The target is the bacterial molybdopterin synthase sulfur carrier subunit.

Target sequence: MKLRVLLFAQCSDIVGSRKVDLDLPDGSTVQDLMDHFSAKYPPMKKLDRSIMLSVNQEYVEREQLLKDGDEVAVITPVSGG

Starting antibody Fv, numbered sequentially along each chain: VH: QVQLQESGPGLVKPSETLSLTCTVSGFSVENEELHWVRQAPGKGLEWLGVILSENIALYNTPFTSRLTISVDTSKNQFSLKLSSVTAADTAVYYCARVDEEDGYHWGQGTLVTVSS VL: EIVLTQSPDFQSVTPKEKVTITCRASQSVDDNLHWYQQKPDQSPKLLIKHASTLESGIPSRFSGSGSGTDFTLTINSLEAEDAATYYCQQSEIYPLTFGQGTKLEIK

Predicted starting complex, target first:
């Protein structure tokens, strides 16, 4: 299934983009998406508990199933003052 | 160079909607992380929320049902609406932009009083 | 939500003395803890960012230390103009939160 991922703050810096297209197996969850990013971009692991996630502009739990065409926002605070 | 300025009515009646606008210069509001913070008289600072893009905002838990933050890119402004206000919503309201290197750029604040 | 608890709430202090203010987080904020000074009728002013980095233009008598859950703001030789309310603020997890504030007065 194809997903659009929007990345904010430190997540966008680590990945090098504010938007990423991602393919995951059918039946993948939001947590599976996070595991993908943590494996591909190890610094993401340090942010895991700071990250909030939305699917199609609604905040979700990590166990939520993803569907083809979903837009997932990966959100963390700006680490500034 | 970067400047933020709050504007709106200084007096709002109970049960009505408090509306504020932040006018910015030195940057575009498009795709910026823009915050509202308030401070009741004699009290501490309270984070209200942030807008991350036109359709993505986060609100502090007590305000999720009453607060809307929005952006108007054509006017280079962002705004706050707080519905069903009471005297407890009397405060100085600040808008702010957070920068990774320079921290918060704060507006000067505007006092909003909720009273009959 | 991360609760920040400052101590003390209020302190009356003699000039040139050392002042210590603490901030305790309910869970780890790593080094994403910042200190602000606020004088009456003014916006908050950043003093210390990331626990220990002094902001440009802030006097060297101010310093910060700590990581994780326990943080300290120190004023090594208090000046009269340091009479203000001081806040810690965390940026580790949304919602962003502030400590309740510490008011310093000069004797």
């Amino acid at each position: 299934m194809k997903l659009r991922v929007l990345l904010f703050a430190q997540c966008s810096d680590i990945v090098g983009s504010r938007k990423v297209d991602l393919d995951l197996p059918d039946g993948s969850t939001v947590q599976d998406l996070m595991d993908h990013f943590s494996a591909k971009y190890p610094p993401m692991k340090k942010l895991d508990r700071s990250i909030m996630l939305s699917v199609n502009q609604e905040y979700v739990e990590r166990e939520q199933l993803l569907k083809d065409g979903d837009e997932v926002a990966v959100i963390t605070p700006v680490s500034g003052g | 160079q970067v400047q933020l300025q709050e504007s709106g009515p200084g007096l709002v009646k109970p049960s009505e909607t408090l509306s504020l606008t932040c006018t910015v210069s030195g940057f575009s509001v498009e795709n910026e992380e823009l915050h509202w913070v308030r401070q009741a008289p004699g009290k501490g600072l309270e984070w209200l929320g942030v807008i991350l893009s036109e359709n993505i905002a986060l609100y502090n838990t007590p305000f999720t049902s009453r607060l809307t933050i929005s952006v108007d890119t054509s006017k280079n402004q962002f705004s706050l609406k707080l519905s069903s206000v009471t005297a407890a919503d009397t405060a100085v309201y600040y808008c702010a932009r957070v920068d990774e290197e320079d921290g918060y750029h704060w507006g000067q604040g505007t006092l909003v009083t909720v009273s009959s | 939500e991360i609760v920040l608890t400052q101590s003390p709430d209020f302190q009356s202090v003699t000039p040139k003395e050392k002042v210590t203010i603490t901030c305790r987080a309910s869970q780890s904020v790593d080094d994403n803890l910042h200190w602000y000074q606020q004088k009456p009728d003014q916006s908050p002013k950043l003093l210390i960012k990331h626990a220990s980095t002094l902001e440009s233009g802030i006097p060297s008598r101010f310093s910060g230390s700590g990581s994780g859950t326990d943080f300290t703001l120190t004023i090594n030789s208090l000046e009269a103009e340091d009479a203000a309310t001081y806040y810690c603020q965390q940026s580790e997890i949304y919602p962003l939160t502030f400590g309740q504030g510490t008011k310093l007065e000069i004797k």

All structures and binding effects described here are computed predictions, not measurements.

Step 1 introduces VH L58G, and predicted affinity is far lower. In the starting design, this CDR-H2 leucine rests against target Met52 and Tyr59. Glycine has no side chain to cover that hydrophobic patch, a likely cause of the loss, although the mutant cannot be placed reliably on the target.

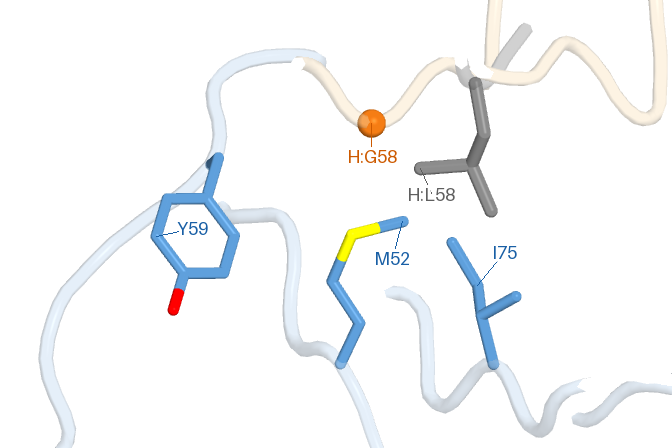
VH L58G, with the old side chain in gray, the new residue in orange, and target Met52, Tyr59 and Ile75 in blue. Dashes in these pictures mark polar contacts in a single prediction; a bond that most other predictions lack is treated as absent in the text.

Step 2 combines VH L58F with VL V29Y+I93Q, and predicted binding is much weaker. Besides replacing VH Leu58, it alters VL Val29, which grazes target Arg49, and VL Ile93, which lies against target Ser50. The modelled complex is too uncertain to show the new contacts, and no single mutation can be blamed.

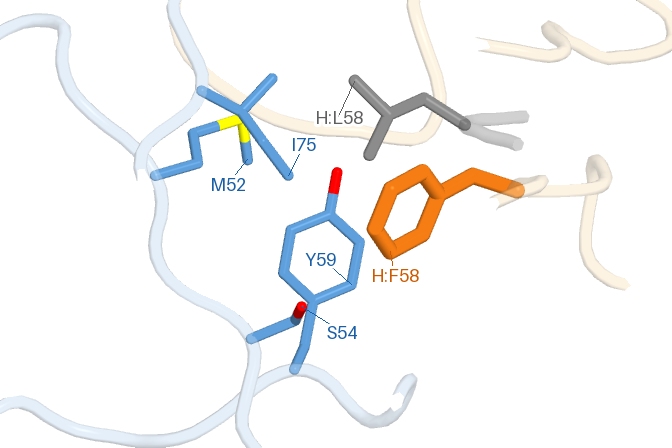
VH L58F beside target Met52, Ser54, Tyr59 and Ile75.

In step 3, VL S91R is expected to help greatly. The CDR-L3 serine only skims the target's tail, Pro77 to Gly80, whereas arginine hydrogen-bonds to the Pro77 backbone. A long hydrogen-bond donor plausibly suits this stretch of accessible backbone. VL Asn32 gains contact with target Val78 as VH Val98 loses it, and VL Glu92 gives up its hydrogen bonds to target Ser50. This design becomes the parent.

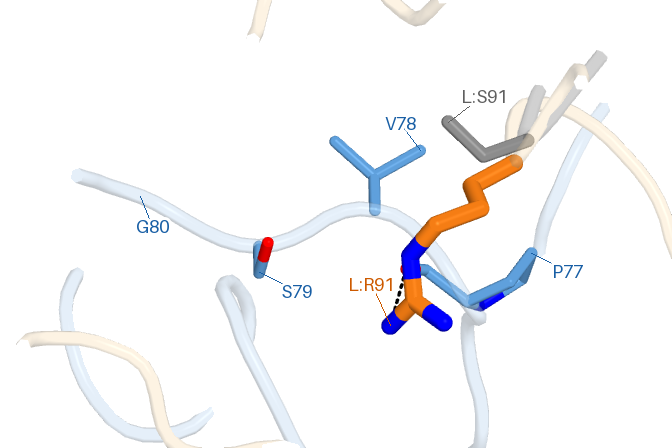
VL S91R with target Pro77, Val78, Ser79 and Gly80.

Step 4, VH L52Q+A57I with VL R91Y, gives far lower predicted affinity. In the parent, VH Leu52 touches target Phe8 and Ile75, the VH Ala57 backbone hydrogen-bonds to target Tyr59, and VL Arg91 bonds to target Pro77. Putting a polar group on a hydrophobic surface and removing the arginine could both be costly, but there is no dependable pose to check.

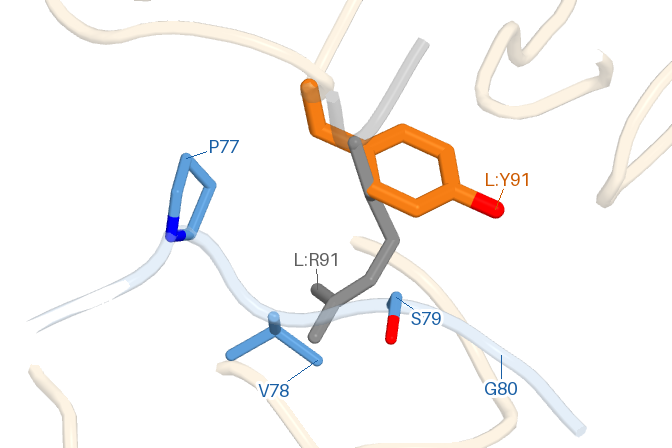
VL R91Y alongside target Pro77 to Gly80.

Step 5 joins VH I56M to VL S28W+R91G, and predicted binding is far weaker. VH Met56 keeps target Phe8 and Ile75 and adds Ala73, while VL Trp28 retains a backbone hydrogen bond to target Arg49 and also leans on it. VL Gly91, however, loses the bond to target Pro77. Elsewhere, contacts with target Gln57 and Thr76 lapse, and VH Glu33 replaces VL Asn32 against target Val78. Losing the arginine may outweigh the added packing, though its effect is not isolated.

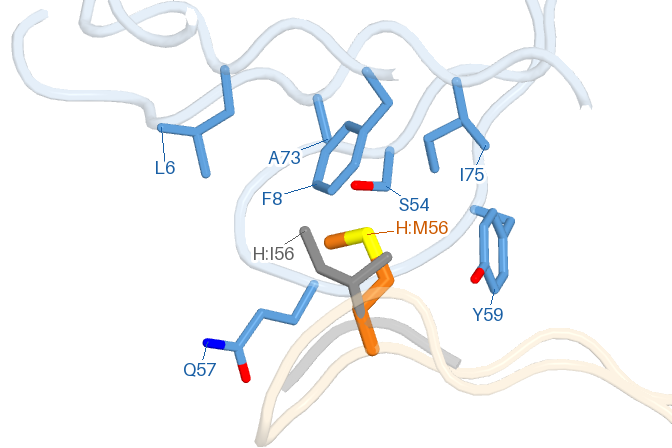
VH I56M among target residues including Phe8, Ala73 and Ile75.

With VL E92D in step 6, predicted affinity is essentially unchanged. Glutamate both lies along target Arg49 and forms a salt bridge with it; the shorter aspartate keeps only the bridge. The extra packing therefore seems to add little, and the parent is retained.

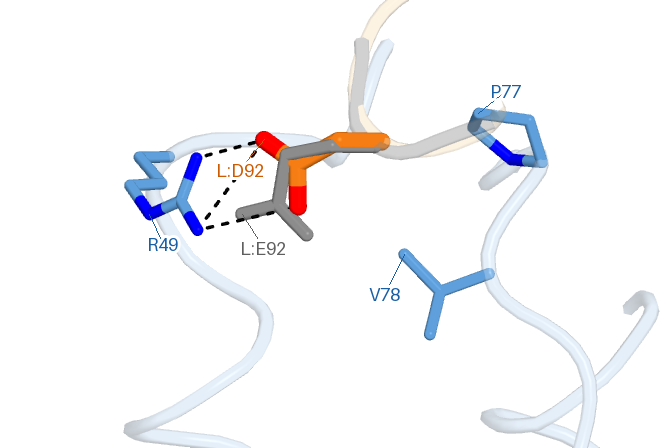
VL E92D with target Arg49, Pro77 and Val78.

Step 7, VL N32T, is expected to hurt badly. The CDR-L1 asparagine sits against target Val78, whereas threonine makes no lasting contact, perhaps because it reaches less far. A new hydrogen bond from VH Asp102 to target Ser79, contact between VL Ile93 and target Arg49, and relief of a like-charge approach between VH Glu100 and target Asp13 do not compensate.

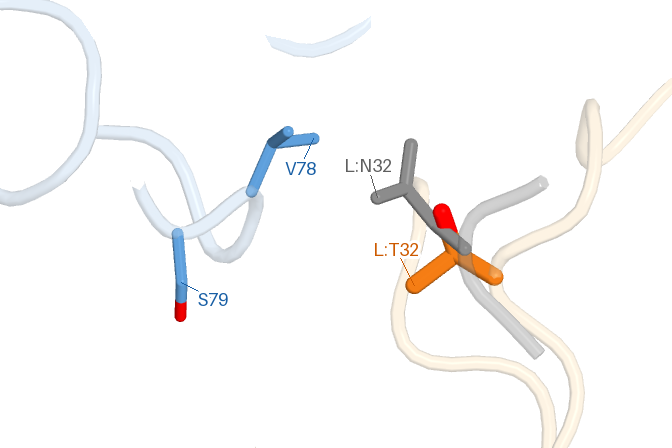
VL N32T near target Val78 and Ser79.

Step 8 makes VL Y94R, for which predicted binding is much weaker. The parent's CDR-L3 tyrosine lies across target Met52, Thr76 and Pro77. A flexible, charged side chain is probably a poor substitute for a ring against methionine and proline, though the mutant's own contacts remain unresolved.

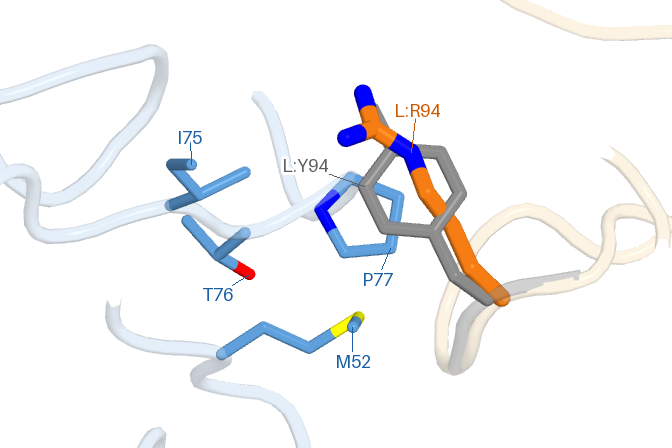
VL Y94R, overlaid on the parent's pose, with target Met52, Ile75, Thr76 and Pro77.

In step 9, VH E100Y with VL I93D+Y94F lowers predicted affinity sharply. The set removes the CDR-H3 negative charge near target Asp13, but also puts a charge in place of the isoleucine against target Ser50 and strips the hydroxyl from the ring on target Pro77. No trustworthy complex emerges, and these effects cannot be separated.

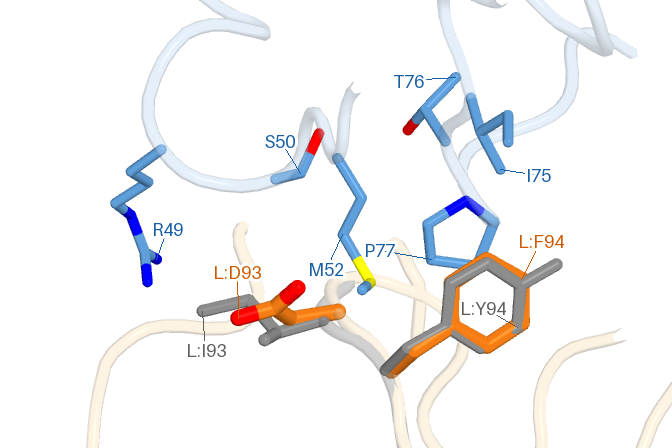
VL I93D+Y94F, overlaid on the parent's pose, with target residues including Ser50, Met52 and Pro77.

Step 10 brings together VH L58G and VL S28G+L96V, and is expected to hurt severely. The parent residues meet target Met52 and Tyr59 (VH Leu58), Arg49 (the VL Ser28 backbone) and Pro77 (VL Leu96). Every replacement is smaller, and the binding mode becomes uncertain. Given step 1, VH L58G alone might account for the decline.

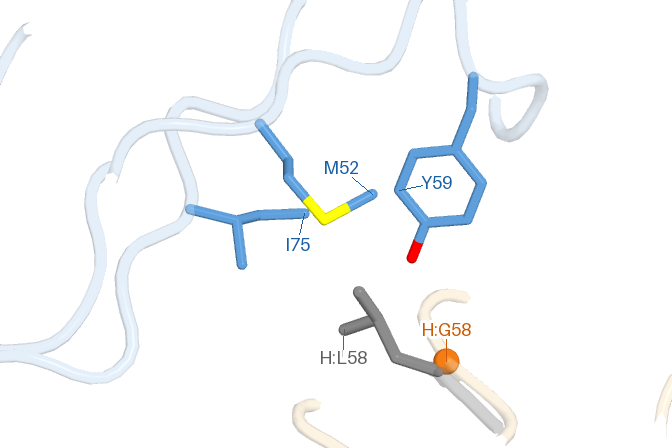
VH L58G, overlaid on the parent's pose, with target Met52, Tyr59 and Ile75.

Step 11 combines VH E54F+I56V with VL E92D, and predicted affinity is higher. VH Glu54 has no stable partner, but phenylalanine there reaches target Leu6, Phe8, Arg18 and Lys19. VH Val56 preserves contact with target Phe8 and Ile75, and VL Asp92 keeps the salt bridge to target Arg49 while its backbone bonds to Ser50. VH Glu100 and VL His50 engage target Gly80, whereas VH Leu52 leaves target Ile75 and VH Asn55 leaves target Gln57. Aromatic cover of the hydrophobic strand residues is a plausible but unisolated source of the gain. All three mutations are carried forward.

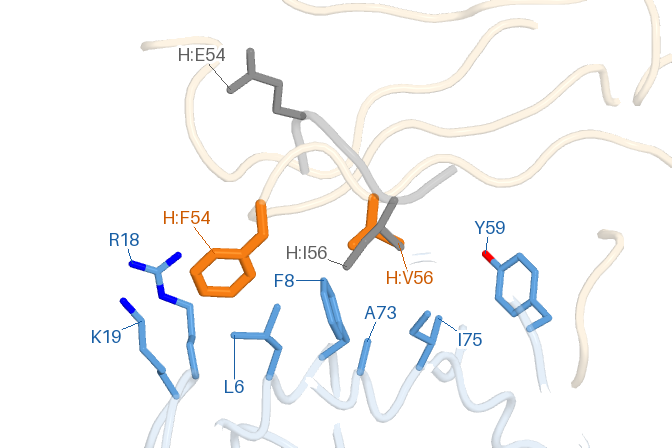
VH E54F+I56V with target residues including Leu6, Phe8, Arg18, Lys19 and Ile75.

VL S28N, in step 12, leaves predicted binding about the same. Serine bonds to target Arg49 through its backbone, while asparagine only brushes that residue, and the newly acquired contacts with target Gly80 disappear. These interactions appear dispensable, and the parent keeps its serine.

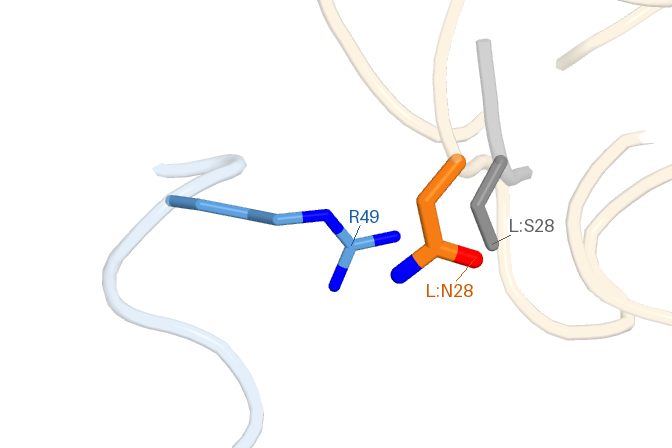
VL S28N next to target Arg49.

Step 13 applies VH S53D with VL V29W+D92T, and predicted binding is stronger. Where VH Ser53 hardly reaches target Phe8 and Arg18, aspartate contacts the former and forms a salt bridge with the latter. VL Trp29 turns valine's glancing approach to target Arg49 into packing and hydrogen-bonds to target Ser50. VL Thr92 loses the salt bridge but keeps the backbone bond to target Ser50.

Elsewhere, hydrogen bonds form from VH Asp102 to target Ser79 and, once more, from VL Arg91 to target Pro77, while VH Glu100, VL Ser28 and VL Asn32 release target Gly80, Arg49 and Val78, respectively. Both the new charge pair and the tryptophan may contribute, and the triple mutant becomes the parent.

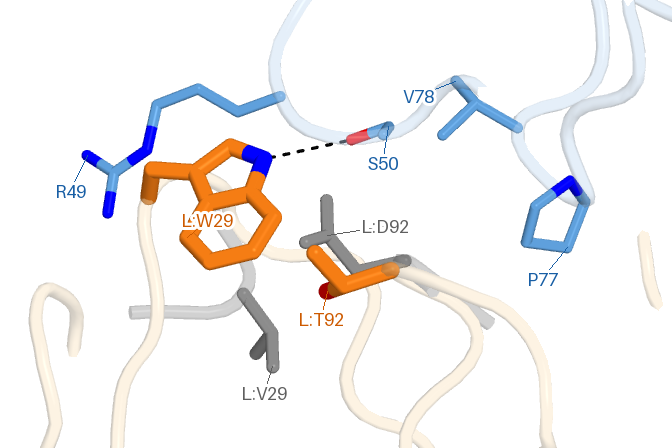
VL V29W+D92T with target Arg49, Ser50, Pro77 and Val78.

Step 14 tests VL R91Y alone, and predicted affinity is lower. Tyrosine rests on target Pro77 instead of hydrogen-bonding to its backbone, and VL Tyr94 gains contact with target Met52. Together with the serine and glycine variants, this suggests that bulk cannot fully replace arginine's polar interaction.

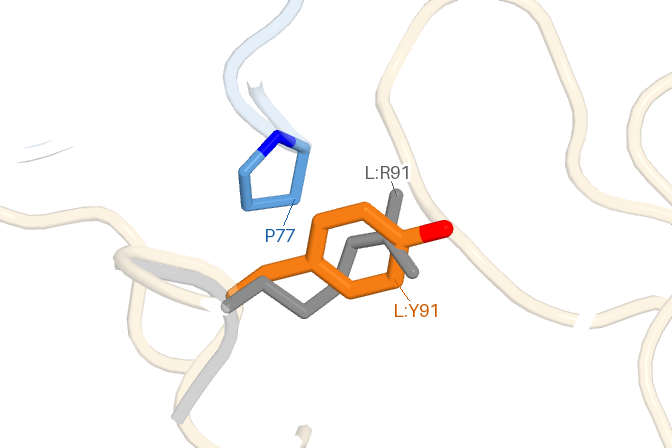
VL R91Y beside target Pro77.

In step 15, VH F54E+V56F with VL W29V is expected to hurt greatly. The reversions remove the phenylalanine on target Leu6, Phe8 and Arg18 and the tryptophan on target Arg49 and Ser50, while a ring at VH position 56 may crowd target Phe8. Without a reliable model of this complex, these explanations remain tentative.

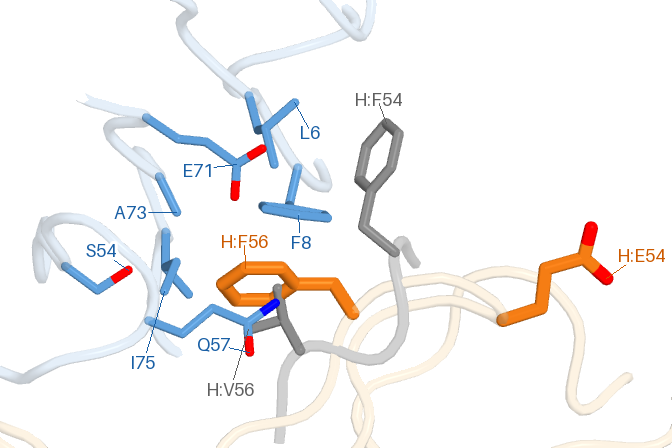
VH F54E+V56F with target residues including Leu6, Phe8, Ala73 and Ile75.

The best design overall is that of step 13, with predicted affinity far higher than at the start. It carries VH S53D+E54F+I56V and VL V29W+S91R+E92T.

Final sequences: VH: QVQLQESGPGLVKPSETLSLTCTVSGFSVENEELHWVRQAPGKGLEWLGVILDFNVALYNTPFTSRLTISVDTSKNQFSLKLSSVTAADTAVYYCARVDEEDGYHWGQGTLVTVSS VL: EIVLTQSPDFQSVTPKEKVTITCRASQSWDDNLHWYQQKPDQSPKLLIKHASTLESGIPSRFSGSGSGTDFTLTINSLEAEDAATYYCQQRTIYPLTFGQGTKLEIK

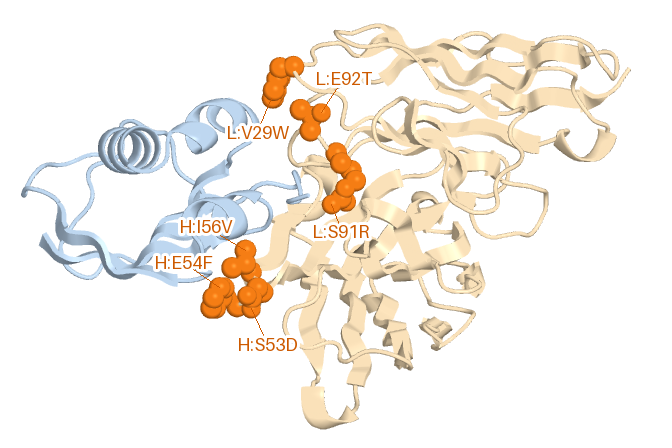
The final complex, with the target in pale blue, the binder in pale orange, and side chains that differ from the start as orange spheres.

For this target, the predictions favor a largely hydrophobic CDR-H2. VH Leu52, Phe54 and Val56 gather around target Phe8, and VH Leu58 covers target Met52, Tyr59 and Ile75. Polar contacts accompany this patch: an acidic side chain at VH position 53 pairs with target Arg18, and the VH Ala57 backbone bonds to target Tyr59.

Along the target's tail, they favor arginine at VL position 91 as a donor to the Pro77 backbone, the only gain traced to a single mutation. Aromatic VL Tyr94 and aliphatic VL Leu96 flank the same proline, and VH Asp102 bonds to target Ser79. Target Arg49 and Ser50 are served by VL Trp29, Thr92 and Ile93, with no apparent need for a salt bridge.

The clearest changes to avoid are glycine at VH position 58, threonine at VL position 32, arginine at VL position 94, and replacement of VL Arg91. Added packing alone does not ensure stronger predicted binding, particularly when it comes at the expense of that arginine.